Designing a nanobody against Priestia MepB

A phenylalanine sat on a strand of MepB, a protein from Priestia, at the heart of the site covered by this nanobody. An arginine flanked it on either side, and a helix bearing leucines and a tyrosine lay nearby. All the structures here, and every rise or fall in binding, were computed and never checked by experiment.

The target sequence: MFNKQGQYIRFRVAKTTPNKVGQFVSFWEKDGAHKNQAFSYGKATDLLVINTFTSTNRFEQFIFLKEVLLKQKNLKTATTKGKMAIRVYPIWDKPTSKQAIETQKWQLEYFVEINDANNLPRPKLLKLYS

The starting nanobody: DVQLVESGGGSVQAGGSLRLSCAASGKSVIILAVGWFRQAPGKEREGVAAGLTLIDITYYADSVKGRFTVSLDNAENTVYLQMNSLKPEDTALYYCAASPPVSIDIFRPDEYDYWGQGTQVTVSS

A model of the two together, with the target as the first chain:
């Protein structure tokens, strides 16, 4: 089982990019020919958690189930190529394109703010992590 | 920075139990995950169990599943590893480790930032 460590949960940190709304995460692997590809469904962890930092003292998570990433076509399958990166849109970002607005809409179902360790949003956290 | 101190190690007979503690002190760094790792002589350090700090979700290596339990006490800033039905192959130096919210895979020791000094567990036949 240790050769499968990290199969349960994977954490990533998103980065802001100049002149673009949202935050960027690289999310790819090497295939058998040593070329970059999207993570396959079979190698994806049960959860992908993307951390964003709004400031030095504000911290947020997008907690994505493997099945959500599959439905949104982020993961490679026999019939889809997946995506090698994910752009996430925290609640304060104001995307203007139709595609980005729709992306933010579904992502926010999996979004939590961790602004106070003494006042965590425990019901939503439990729902998403379980 | 965060300081981690393990305690509760010792010697027991096979079939016995031990409870390890990992007390955290220090300040201002958000910790996402705490992992328990072990290293037997001549072997690589390996992940044993891990817990998330935001919620009570835990992960276990197959070799310890059903025998070991991680629990967190947020009021005491302490993580416990309850080890039951101990076997001689569980003999190792046990470490706790902690990670801030960075990019990690939960059982990869090289991705954890903070480490305790270790506590010895010895299980005799």
């Amino acid at each position: 089982m240790f050769n499968k460590q990290g199969q349960y949960i994977r954490f990533r940190v998103a980065k802001t990019t100049p002149n673009k709304v949202g935050q960027f995460v690289s999310f790819w692997e090497k295939d058998g020919a040593h070329k970059n590809q999207a993570f396959s469904y079979g190698k994806a962890t049960d959860l992908l958690v993307i951390n964003t930092f709004t400031s030095t003292n504000r911290f947020e998570q997008f907690i994505f189930l493997k099945e959500v990433l599959l439905k949104q076509k982020n993961l490679k399958t026999a019939t889809t190529k997946g995506k090698m990166a994910i752009r996430v849109y925290p609640i304060w970002d104001k995307p203007t394109s139709k595609q980005a607005i729709e992306t933010q809409k579904w992502q926010l179902e999996y979004f939590v703010e961790i602004n106070d360790a003494n006042n965590l949003p425990r019901p939503k956290l439990l729902k998403l992590y379980s | 920075d965060v300081q981690l101190v393990e305690s509760g190690g010792g010697s027991v007979q096979a079939g016995g139990s031990l409870r390890l503690s990992c007390a955290a002190s220090g300040k201002s760094v958000i910790i996402l995950a705490v992992g328990w790792f072990r290293q037997a002589p001549g072997k690589e350090r390996e992940g044993v169990a891990a817990g998330l700090t935001l919620i009570d979700i835990t992960y276990y290596a197959d070799s310890v599943k059903g025998r070991f339990t991680v629990s967190l006490d947020n009021a005491e800033n302490t993580v416990y590893l309850q080890m039951n039905s101990l076997k001689p192959e569980d003999t190792a130096l046990y470490y706790c480790a902690a990670s801030p919210p960075v990019s990690i895979d939960i059982f990869r020791p090289d991705e954890y930032d903070y480490w305790g000094q270790g506590t010895q567990v010895t299980v005799s036949s």

Numbering runs sequentially along each chain, without an antibody scheme. At the start, the nanobody's CDR3 lay along the target strand carrying that phenylalanine, F11, while CDR2 reached the target helix at L125, L126 and Y129. Each design was made from, and compared with, the best one so far, called the parent sequence.

1. V102->L lengthened a CDR3 residue that only grazed target F11, V13 and N51. The modelled interface improved, and the mutation was kept. Leucine brushed the same residues plus target R12, while binder Y60 and K65 gained hydrogen bonds to target Y8. Such light local contacts did not clearly explain the gain.

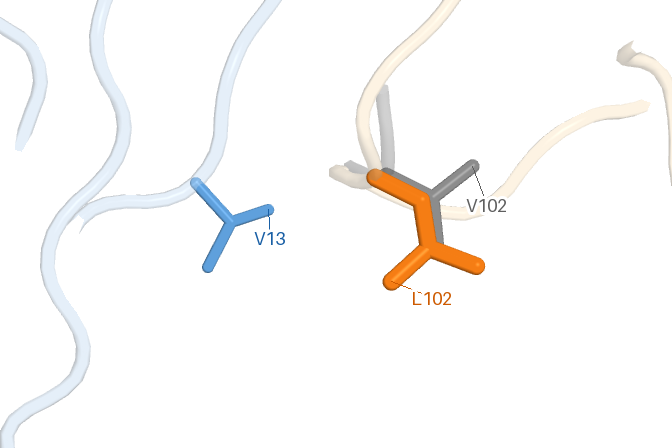
V102->L beside target V13, with the old side chain gray, the new one orange and the target's residues blue. Throughout, dashed lines are the polar contacts of just the one model drawn; the text counts only contacts that most of the models share.

2. F107->G removed a CDR3 ring that rested against target G6 and Y8. Predicted affinity was far lower, and the parent sequence stood. No reliable binding pose emerged, suggesting that in this background the loop needed the ring's packing or could not afford glycine's flexibility.

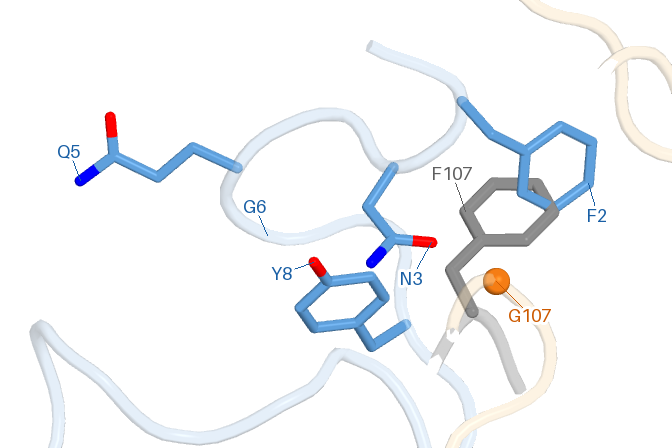
F107->G with target F2, G6 and Y8.

3. L54->M and S103->D came together. In CDR2, L54 had touched target F59 and I114; in CDR3, S103 had lain against target R12 and hydrogen-bonded to the V13 backbone. Predicted affinity was higher, so both entered the parent sequence. The pose shifted: M54 met target I114, L125 and Y129 and made a backbone hydrogen bond to R122, while binder L102 paired backbones with target R12. D103 made only glancing contact, though its charge may have suited the nearby arginine. Neither mutation could be credited alone.

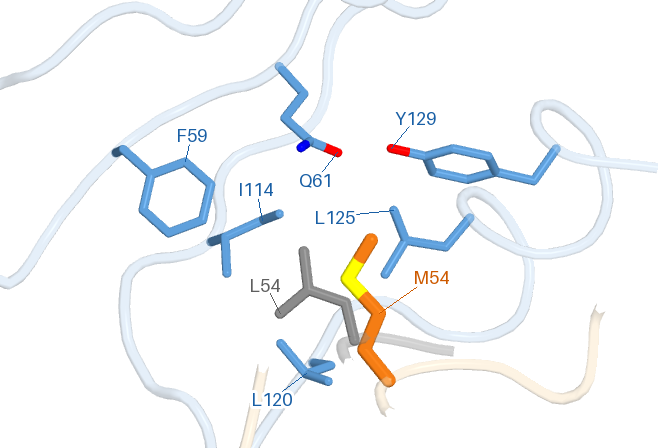
L54->M among target F59, I114, L125 and Y129.

4. I57->T and Y59->F altered CDR2, where I57 had contacted target L126 and Y129, and Y59 had touched target I9 and hydrogen-bonded to the Y129 backbone. The modelled interface deteriorated, and both were dropped. In a shifted pose, threonine retained only target Y129, and phenylalanine met target Q7 and I9. Losing the tyrosine's hydrogen bond, some nonpolar packing, or both probably contributed.

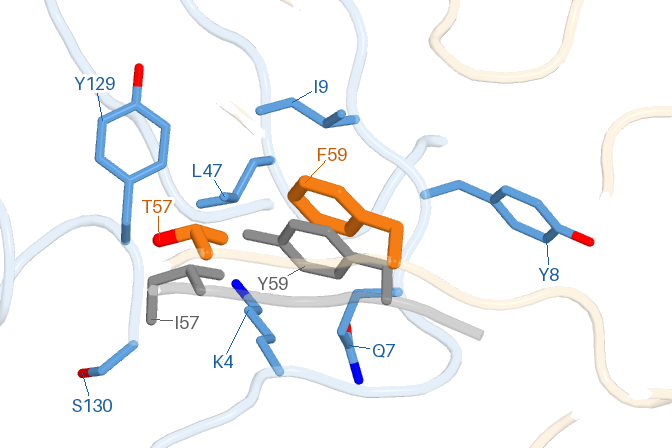
I57->T and Y59->F near target Q7, I9 and Y129.

5. I104->M changed the CDR3 residue that both leaned on target F11 and paired with its backbone. The modelled interface improved, and methionine was carried forward. Both contacts remained, leaving no obvious explanation, although an unbranched, flexible chain may have fitted the ring more comfortably.

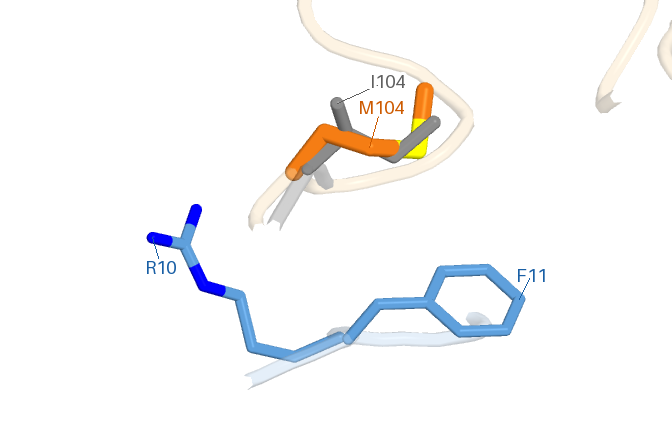
I104->M beside target R10 and F11.

6. M104->G removed that same side chain from target F11. This design had far lower predicted affinity and was discarded. The backbone hydrogen bond survived, but the pose moved, and binder positions 52, 101 and 104 all lost their packing against F11. Backbone pairing alone was apparently insufficient.

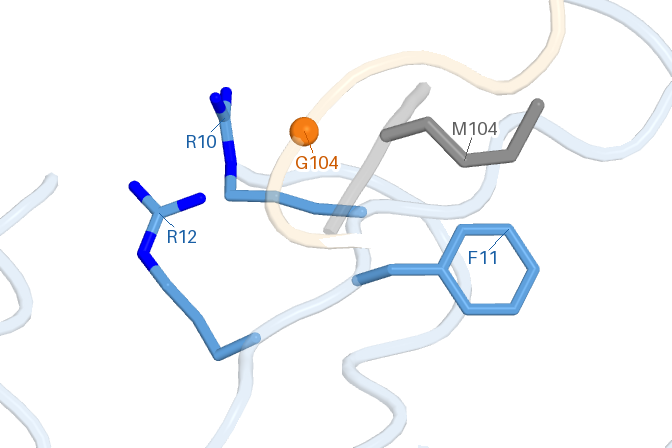
M104->G with target R10, F11 and R12.

7. M104->W and D105->L replaced neighbours that lay against target F11 and R10, respectively. The modelled interface deteriorated sharply, and neither was retained. The nanobody could not be placed with confidence. Tryptophan may have been too bulky, or leucine a poor partner for arginine.

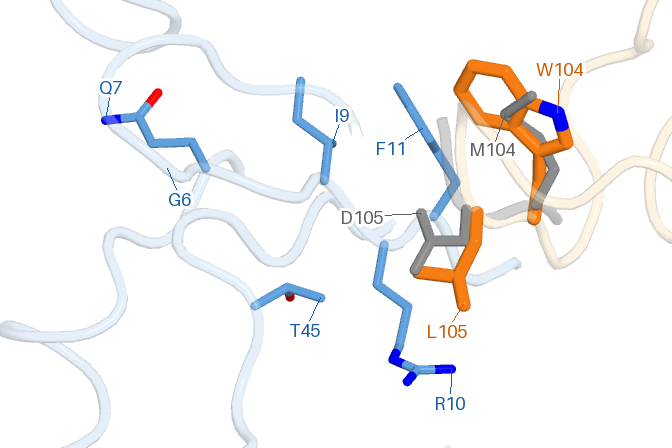
M104->W and D105->L near target I9, R10 and F11.

8. Y59->F was paired this time with P109->T. The tyrosine had contacted target Y8, I9 and the Y129 backbone, while P109 in CDR3 had no consistent partner. Predicted affinity came out lower, leaving the parent sequence unchanged. Phenylalanine held only target I9, threonine found no lasting contact, and binder M54 lost target I114 and Y129. The missing hydroxyl was again a plausible cause, though removing proline could also have altered the loop.

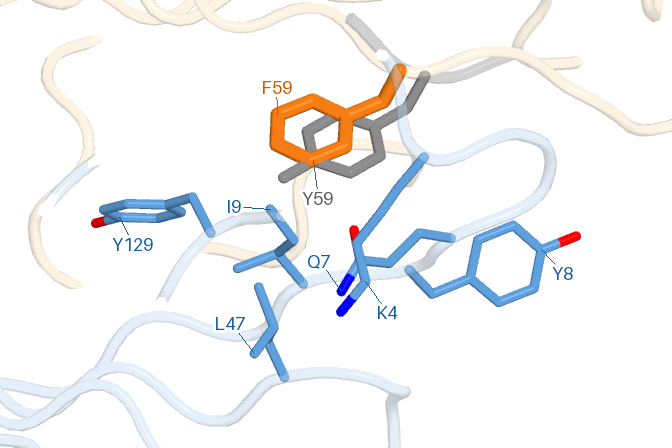
Y59->F beside target Y8, I9 and Y129.

9. D103->V replaced an aspartate that by now formed a salt bridge with target R12. Predicted affinity was much lower, so aspartate stayed. No dependable pose was found. Since uncharged serine had served here earlier, the trouble may have been valine's branched, nonpolar side chain as well as the lost charge.

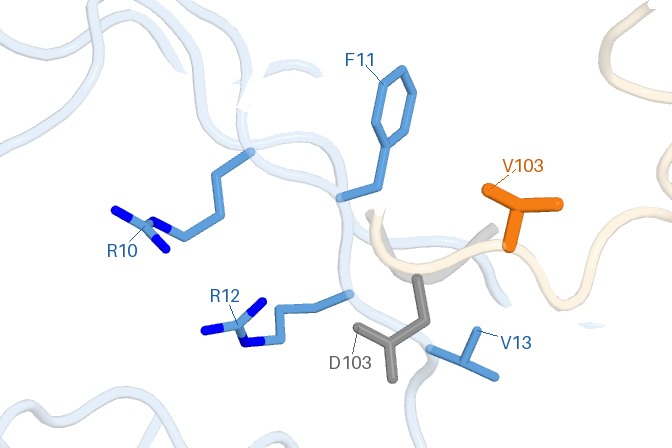
D103->V with target R10, F11, R12 and V13.

10. T58->A and F107->G changed a CDR2 residue with no stable target contact and the ring resting on target G6 and Y8. The modelled interface improved, and both joined the parent sequence. A58 still lacked a partner and G107 only skimmed target F2. Elsewhere, binder I106 gained target F11, while M54 lost target I114. The contacts did not explain the contrast with design 2; either T58->A or the mutations adopted in between may have made glycine acceptable.

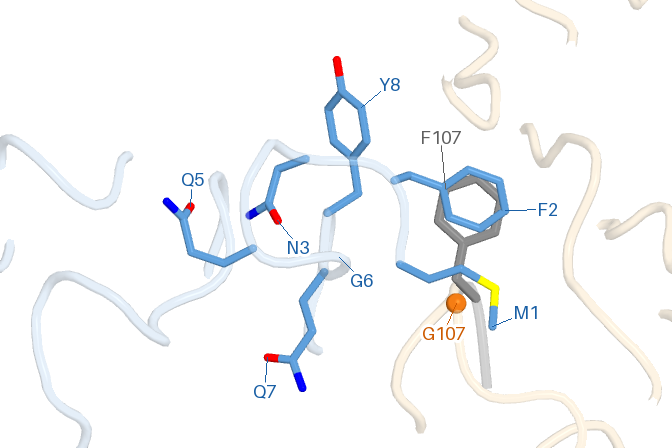
F107->G near target F2, G6, Q7 and Y8.

11. M104->G and D105->E changed the methionine on target F11 and the aspartate salt-bridged to target R10 and R12. With predicted affinity far lower, the pair was set aside. The pose shifted, glycine kept just its backbone hydrogen bond, and glutamate bridged only R10. Glycine alone had been costly before, so glutamate's share was unclear.

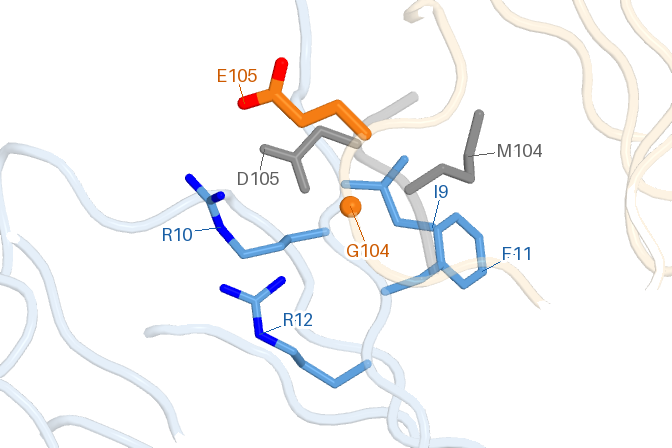
M104->G and D105->E along target R10, F11 and R12.

12. L52->E and D103->N replaced a CDR2 leucine touching target F11 and Y129 and the aspartate paired with target R12. The modelled interface deteriorated severely, and the parent sequence held. There was no trustworthy pose to inspect. Burying a charge between aromatic rings was a likely penalty, and neutralizing the aspartate may have added to it.

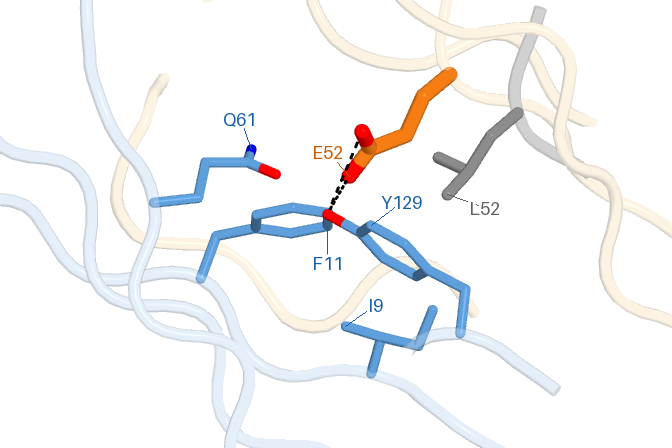
L52->E among target I9, F11, Q61 and Y129.

13. I55->Q and I57->L altered two CDR2 isoleucines on target Y129, the first also touching L125 and the second S130. Predicted affinity was far lower, and both isoleucines stayed. Glutamine scarcely reached target L125 and L126, while leucine kept only Y129. A polar amide probably suited this greasy helix face poorly, though it was not tested alone.

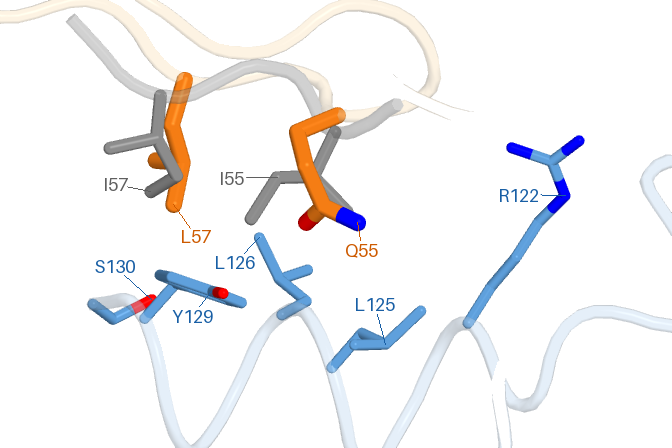
I55->Q and I57->L beside target L125, L126, Y129 and S130.

14. M104->N put a short amide in place of the methionine lying on target F11. The modelled interface deteriorated greatly, so methionine remained. Asparagine preserved both the backbone bond and contact with the ring, which binder P101 lost and L32 gained. Touching F11 was seemingly not enough without a nonpolar side chain.

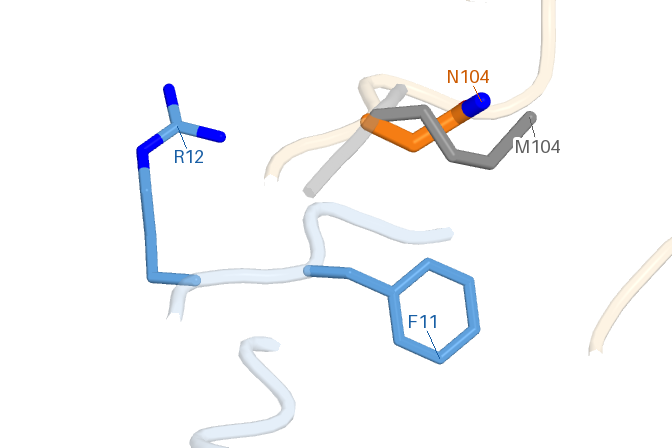
M104->N with target F11 and R12.

15. I31->Y and Y59->S changed a CDR1 residue resting on target F59 and the CDR2 tyrosine spanning target F2, Y8, I9 and the Y129 backbone. Predicted affinity was lower, and neither was adopted. The new tyrosine made no persistent contact, and serine merely brushed target F2. Lost packing at either position could have been responsible.

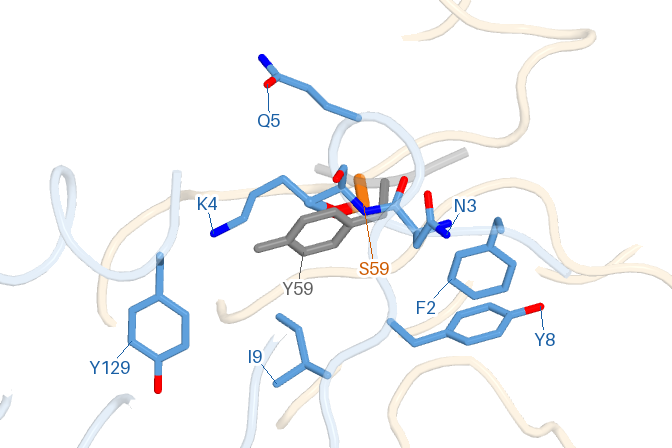
Y59->S near target F2, Y8, I9 and Y129.

16. I57->V trimmed the CDR2 side chain touching target Y129 and S130. Predicted affinity was essentially unchanged, and the parent sequence was retained. Valine kept Y129 but lost S130, suggesting that the latter contact mattered little.

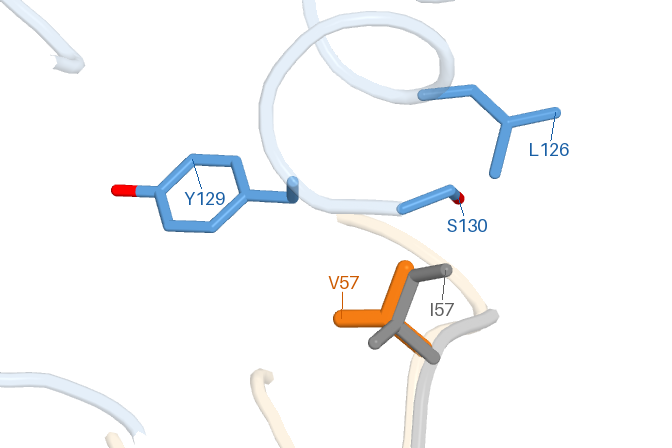
I57->V beside target L126, Y129 and S130.

The best sequence overall was design 10, carrying L54->M, T58->A, V102->L, S103->D, I104->M and F107->G. Its interface was modelled with confidence, and its predicted affinity was far higher than the starting nanobody's.

The final nanobody: DVQLVESGGGSVQAGGSLRLSCAASGKSVIILAVGWFRQAPGKEREGVAAGLTMIDIAYYADSVKGRFTVSLDNAENTVYLQMNSLKPEDTALYYCAASPPLDMDIGRPDEYDYWGQGTQVTVSS

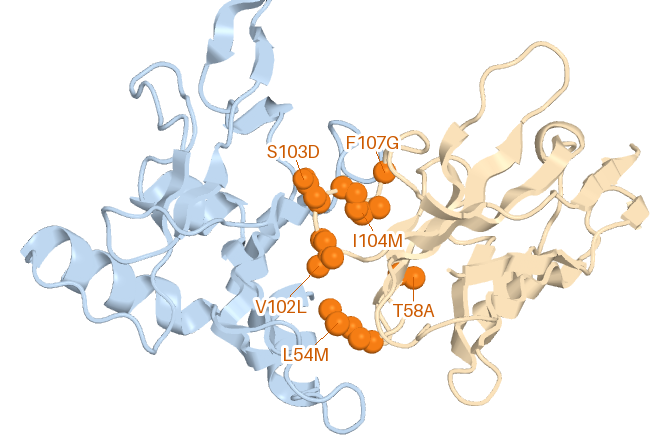
The final complex, with the target pale blue, the binder pale orange and side chains that differ from the start as orange spheres.

Against MepB, the predictions favored a CDR3 that paired its backbone with the target strand, joining binder L102, M104 and I106 to target R12, F11 and I9. Position 104 wanted a medium-sized nonpolar side chain over F11, with methionine ahead of isoleucine. Aspartates at binder 103 and 105 complemented the flanking arginines.

In CDR2, the predictions favored nonpolar side chains at 52, 54, 55 and 57 around target Y129, with valine about as good as isoleucine at 57. Tyrosine at binder 59 supplied both a ring for packing and a hydroxyl for the target backbone. The clearest things to avoid were glycine or asparagine at binder 104 and valine at 103. Paired mutations also argued, less directly, against tryptophan at 104, leucine at 105, and polar or charged replacements in the nonpolar CDR2 patch. Glycine at 107 depended on the surrounding sequence, so it should not be transferred on its own.